The target is a bacterial DNA-(apurinic or apyrimidinic site) lyase.

Target sequence: MAGLGNIYVCEALWRARISPRRQAGTIKGERAERLASAVRNVIAEAIEAGGSTLRDYAGADGALGYFQHRFDAYGREGQPCRGAVAGSRCGKPIIRIVQQGRSTFHCPKCQR

Starting binder sequence: HPKSAAEMIKEVLKEVKKDVKKKLKKKKKELKKLKKKGDPDAEEEIKKLKKQIEHLEGILEGLEDLMKMFKDDDDD

Backbone model:
Amino acid sequence: MAGLGNIYVCEALWRARISPRRQAGTIKGERAERLASAVRNVIAEAIEAGGSTLRDYAGADGALGYFQHRFDAYGREGQPCRGAVAGSRCGKPIIRIVQQGRSTFHCPKCQR
Amino acid sequence: HPKSAAEMIKEVLKEVKKDVKKKLKKKKKELKKLKKKGDPDAEEEIKKLKKQIEHLEGILEGLEDLMKMFKDDDDD
């Protein structure tokens, strides 16, 4: 159960380009607006995936449904970041770190 | 007069959490109705509904995790 919550945190932070190590008090202005939008979008997509696509994608292991194919950070350690930097694809490998006993996945180039 | 960044984020998280709780309540009510009917052909639908409920509960947990990020960052 804790893993599903961590998924949405990782995805929201990636979309907002915010480091999971950044202190919350420094999330201001444009960063705060990006995070608010990212939270709304990630959760809306997660709900729609669970509600509108009821098929078990992975068969025996399909607890997450179809949403897991849309991950940009979670579970992607070592895989290239899909973000864009100055008009170019980022490609930096996603890094896994441990925070409060949970795995956090992020792009060290895009997420600041 | 403008809200602080922390207040804006907390309000968004609370709003989204409220919507998720509403959907979760509806799904749990639907599951209870299906179980009460006792229709042997409803087993697959019950299984699907349980997965949807688990999914929504995971979303709530993630929202609570996000809210914790902004809870301890006051001006102390």

All structures and binding outcomes here were computed predictions, and none was measured in an experiment.

The first design changed the binder's Met8 to Phe and Ile59 to Ser, and was expected to be a weaker binder than its parent, the best design so far. Met8, in the first helix, had rested on the target's Ala32 and Glu33, and Ile59, in the second, on its Ala46 and Ile47. The mutant could not be placed reliably on the target, and the two mutations' effects could not be separated.

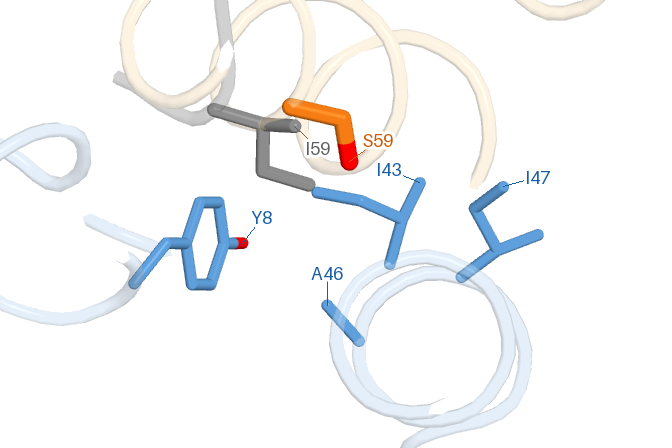
Ile59 to Ser near the target's Tyr8, Ile43, Ala46 and Ile47, with the old side chain gray, the new one orange and target residues blue. Each close-up shows one of several predicted models, with close polar atoms joined by dashes; only those that persist from model to model count as bonds in the text.

Ile59 to Phe, on its own, was predicted to be damaging. Again no trustworthy pose emerged. Phenylalanine kept the site hydrophobic, so its larger, flat ring may simply have fitted poorly against the target's Ala46 and Ile47.

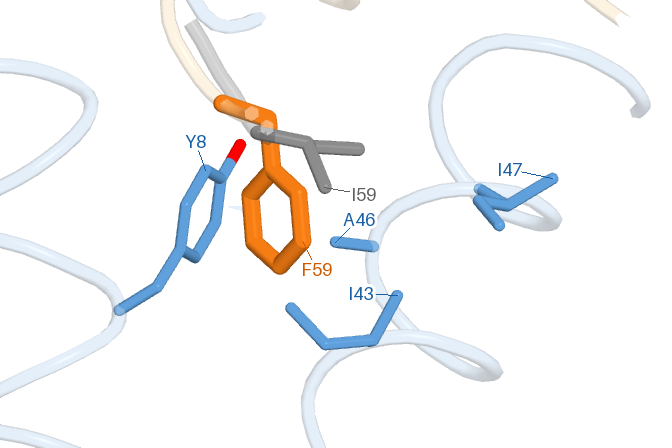
Ile59 to Phe, overlaid on the parent's pose, with the target's Tyr8, Ile43, Ala46 and Ile47.

Val12 to Glu, in the first helix, was predicted to be tolerated. Valine had packed against the target's Arg40, and glutamate kept that contact while adding a salt bridge. The charge pair brought no net gain, perhaps because it only repaid the cost of drawing a carboxylate away from water. The parent was kept.

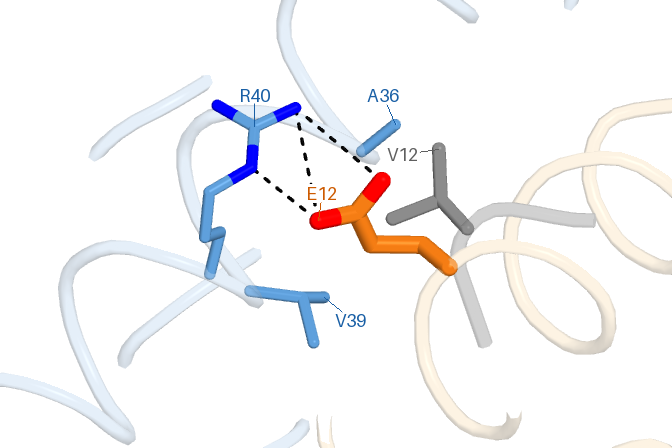
Val12 to Glu beside the target's Ala36, Val39 and Arg40.

Changing Glu15 to Val was predicted to be harmless. The first helix lost its salt bridge to the target's Arg40, and valine found no lasting partner. Elsewhere, the binder's Ala5 met the target's Ala32, and its Met69 the target's Gly5. The bridge seemed dispensable, but the mutation was not adopted.

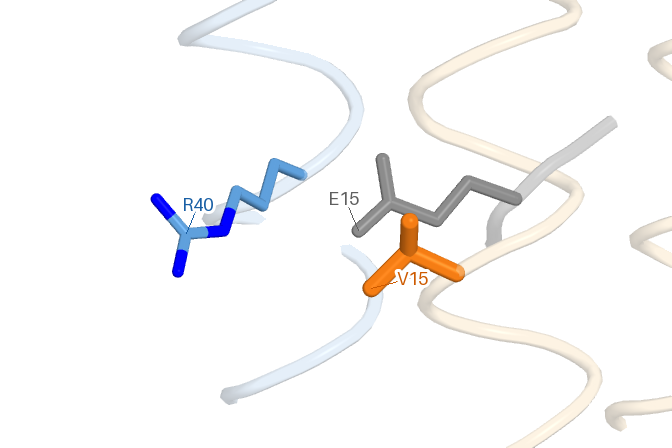
Glu15 to Val with the target's Arg40.

With Val12 to Ala, predicted binding stayed about level, and the parent stood. Alanine touched the target's Ala36 as well as Arg40, and the binder's Val16 also reached Arg40, possibly making up for the smaller side chain.

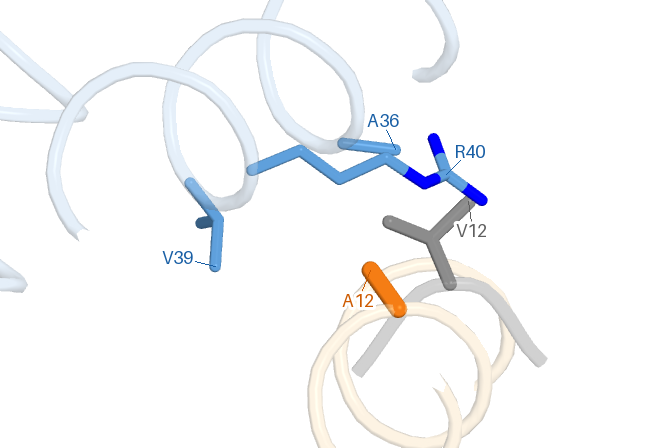
Val12 to Ala near the target's Ala36, Val39 and Arg40.

Ile59 to Gln together with Phe70 to Trp was predicted to be harmful. Phe70, late in the second helix, had leaned on the target's Leu35. The complex became too uncertain to assign new contacts. Either a polar amide at the hydrophobic site of Ile59 or a bulkier ring at position 70 could have been responsible.

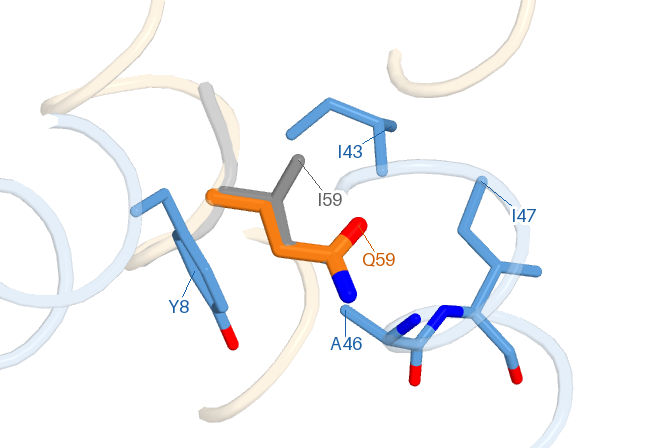
Ile59 to Gln, superimposed on the parent's pose, with the target's Tyr8, Ile43, Ala46 and Ile47.

A design carrying His55 to Leu and Gly62 to Leu, both in the second helix, was expected to bind more weakly. His55 had hydrogen-bonded to the backbone of the target's Ala46 and packed on its Gly50, while the binder's Gly62 had just grazed the target's Gly5. No dependable pose remained. Leucine could not have made the hydrogen bond and might have crowded position 62, but neither cause was isolated.

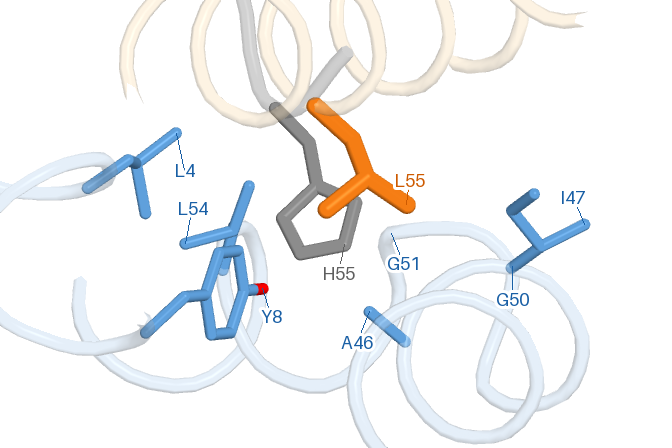
His55 to Leu among the target's Leu4, Tyr8, Ala46, Ile47, Gly50, Gly51 and Leu54.

Asp73 to Glu was predicted to make little difference and was set aside. Neither acid, in the binder's tail, made a persistent contact with the target.

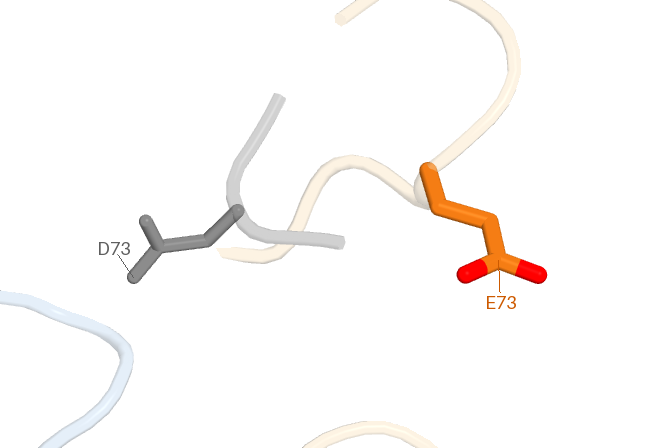
Asp73 to Glu, with the parent overlaid on the new pose and no target residue near enough to draw.

Val12 to Met was predicted to be tolerated. The longer side chain covered the target's Ala36 and Val39 in addition to Arg40, yet the wider contact brought no advantage. Position 12 appeared permissive, and valine stayed.

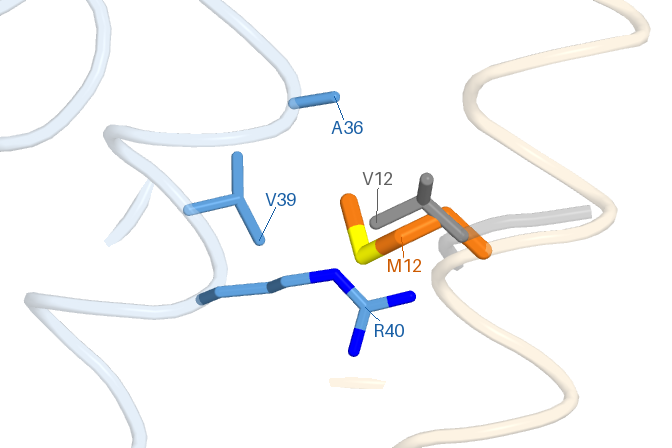
Val12 to Met with the target's Ala36, Val39 and Arg40.

Asp65 to Met, in the second helix, was expected to give a much stronger binder. Aspartate had formed a salt bridge with the target's Arg102. Methionine instead packed against Arg102 and spread across the target's Gly5, Asn6 and Val9. The binder's Glu61 also settled on Gly5 and hydrogen-bonded to its backbone. A flexible, nonpolar side chain probably suited this surface better than a short, charged one. This design became the parent.

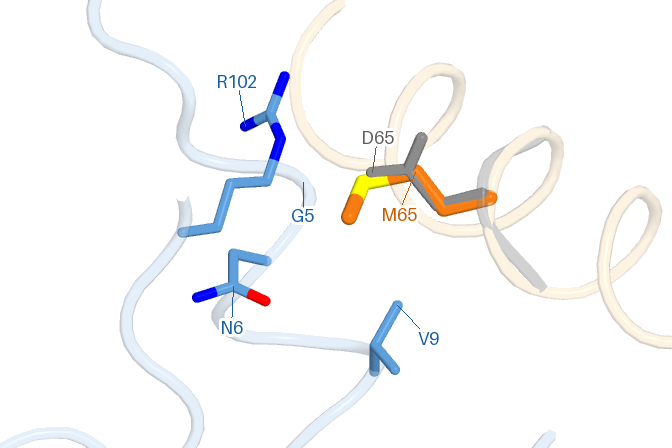
Asp65 to Met with the target's Gly5, Asn6, Val9 and Arg102.

Val16 to Ile, in the first helix, was predicted to be harmless. Valine had touched the target's Ile43, and isoleucine added Val39 and Arg40. The binder's Leu66 also reached Val39, while its His55 lost a hydrogen bond that the parent made to the backbone of the target's Ala63. With no overall gain, the mutation was dropped.

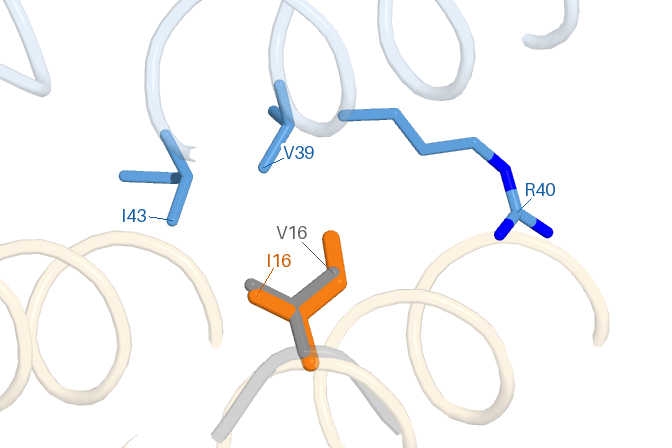
Val16 to Ile beside the target's Val39, Arg40 and Ile43.

Shortening Ile59 to Val was predicted to be damaging. In this parent, isoleucine lay against the target's Tyr8, Ile43, Ala46 and Ile47, whereas valine reached only Tyr8 and Ile43. The bond from the binder's His55 to the target's Ala63 also disappeared. Since larger phenylalanine had fared poorly too, the site seemed to need isoleucine's particular size and shape.

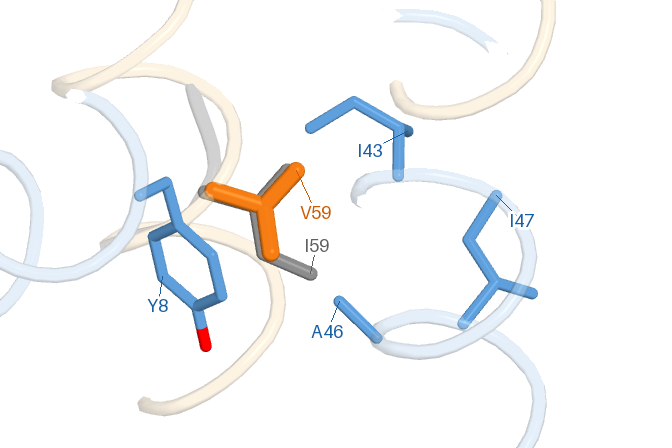
Ile59 to Val with the target's Tyr8, Ile43, Ala46 and Ile47.

Glu44 to Lys, a charge reversal in the second helix, left predicted binding much the same and was not retained. Neither residue engaged the target steadily. The binder's His55 again lost its bond to the target's Ala63, which suggested that this bond mattered little.

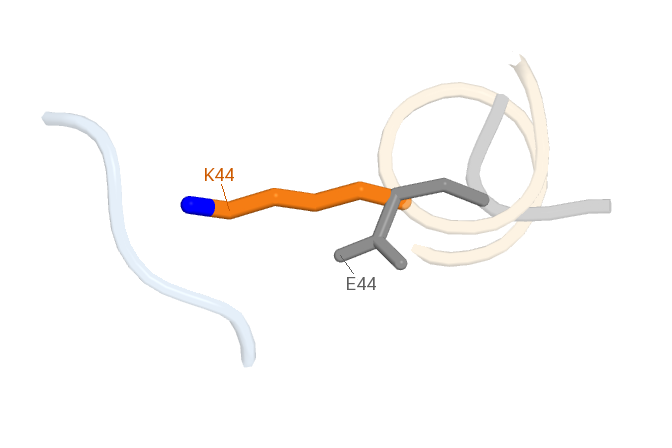
Glu44 to Lys, with no target residue close enough to show.

Lys51 to His, further along that helix, was predicted to be tolerated. Lysine had touched the target's Gly62, and histidine added its Tyr57. Extra contact with this loop gave no evident benefit, so the parent was unchanged.

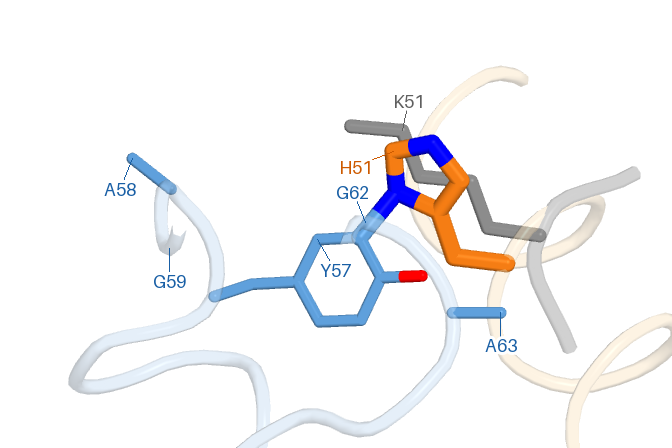
Lys51 to His near the target's Tyr57, Ala58, Gly59, Gly62 and Ala63.

Gly58 to Asn was predicted to be advantageous. Glycine, in the second helix, had only skimmed the target's Leu4, Gly5 and Tyr8, while asparagine packed against Leu4. The side chain may have filled a gap, and replacing flexible glycine may have steadied the helix. The gain came although the binder's Ile59 lost the target's Ile47, and its His55 the bond to Ala63. This became the new parent.

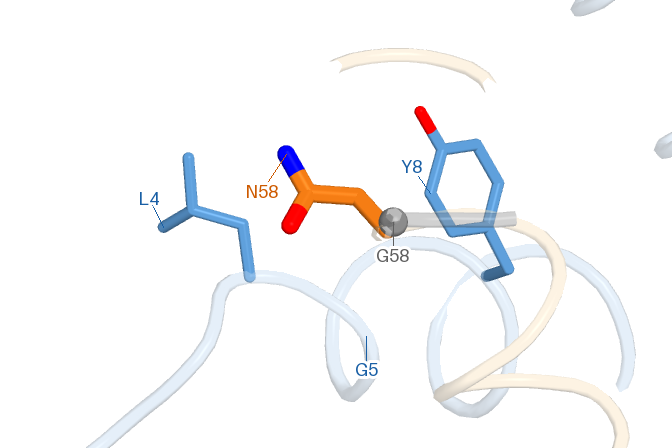
Gly58 to Asn with the target's Leu4, Gly5 and Tyr8.

On this background, Ile59 to Val was expected to yield a weaker binder. Valine held the target's Tyr8 and Ile43 but gave up Ala46, and a new contact between the binder's Glu61 and the target's Met1 did not compensate. Valine again seemed too short.

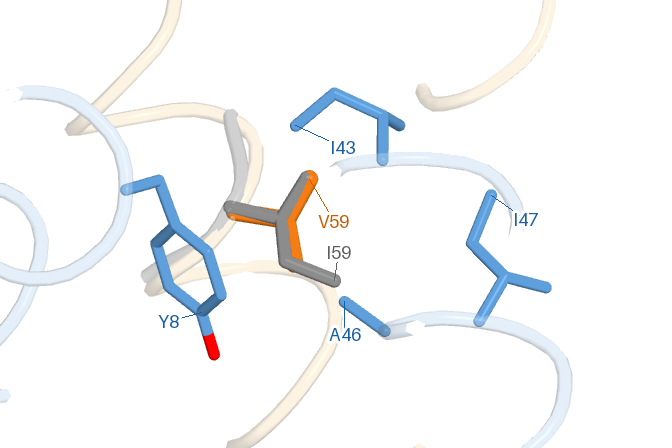
Ile59 to Val in the Asn58 design, with the target's Tyr8, Ile43, Ala46 and Ile47.

The binder's Ile9 to Met, in the first helix, was predicted to be harmful. Isoleucine had packed on the target's Ala32 and Leu35, and methionine shifted to Leu35 and Ala36. The binder's Met8 lost the target's Glu33, though Ile59 regained Ile47. These exchanges did not clearly explain the decline, but a compact, branched side chain may have seated the helix better.

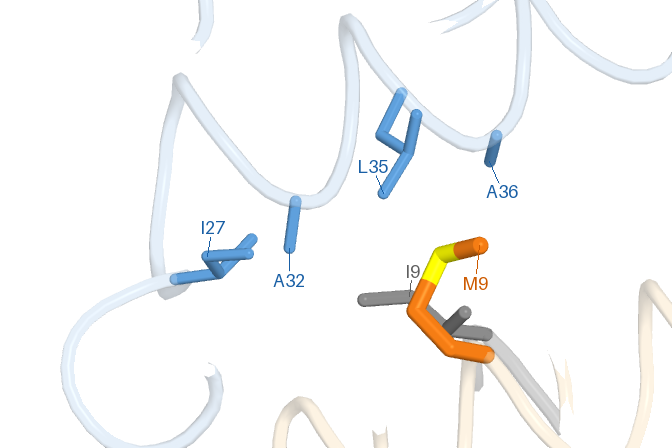
Ile9 to Met with the target's Ile27, Ala32, Leu35 and Ala36.

Ala5 to Ser combined with Lys48 to Ile was predicted to be helpful. Near the start of the first helix, alanine had only brushed the target's Ile27, Lys28 and Ala32. Serine packed on Lys28 and hydrogen-bonded to the backbone of Gly29, a natural role for a small hydroxyl beside a loop. In the second helix, Lys48 had lacked a steady partner, and isoleucine lightly touched the target's Leu54 and Arg55. The binder's Lys51 also met Leu54, and Ile59 recovered Ile47. Both mutations were kept, though neither could be credited alone.

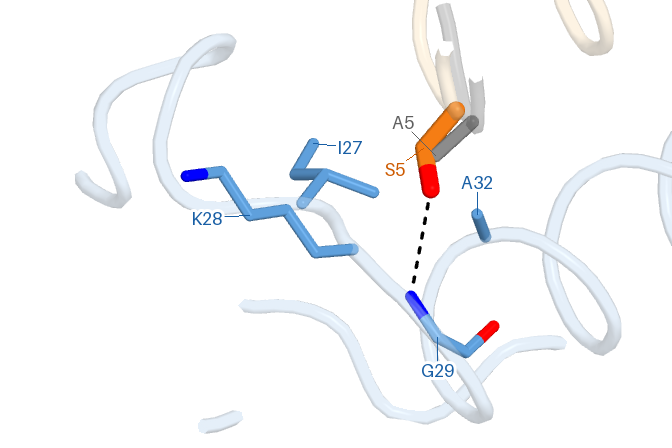
Ala5 to Ser with the target's Ile27, Lys28, Gly29 and Ala32.

That design was the best overall. It carried Ala5 to Ser, Lys48 to Ile, Gly58 to Asn and Asp65 to Met, had a confidently modelled interface, and was expected to be a far stronger binder than the starting design.

Final binder sequence: HPKSSAEMIKEVLKEVKKDVKKKLKKKKKELKKLKKKGDPDAEEEIKILKKQIEHLENILEGLEMLMKMFKDDDDD

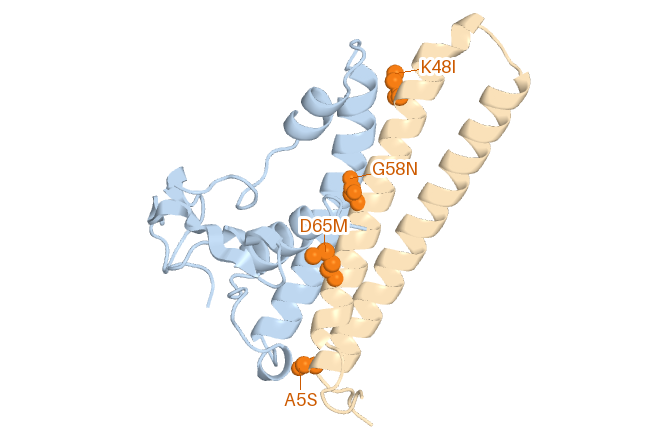
The final complex, with the target pale blue, the binder pale orange and side chains that differ from the start shown as orange spheres.

For this target, the predictions favored well-fitted hydrophobic side chains on both binder helices. They preferred isoleucine at position 59, against the target's Tyr8, Ile43, Ala46 and Ile47, and at position 9, against its Ala32 and Leu35. The largest gain came from methionine at 65, covering the target's Gly5, Asn6, Val9 and Arg102. Asparagine at 58, beside the target's Leu4, also helped, as did serine at 5 and isoleucine at 48 as a pair. The binder's Met8, His55, Gly62 and Phe70 were changed only in unfavorable pairs, so keeping them was the cautious choice.

Binder positions 12, 15, 16, 44, 51 and 73 accepted the substitutions tried, and adding or removing a salt bridge to the target's Arg40 changed little. The predictions argued against shrinking or enlarging Ile59, putting methionine at position 9, and leaving a short acid at 65 merely for its salt bridge.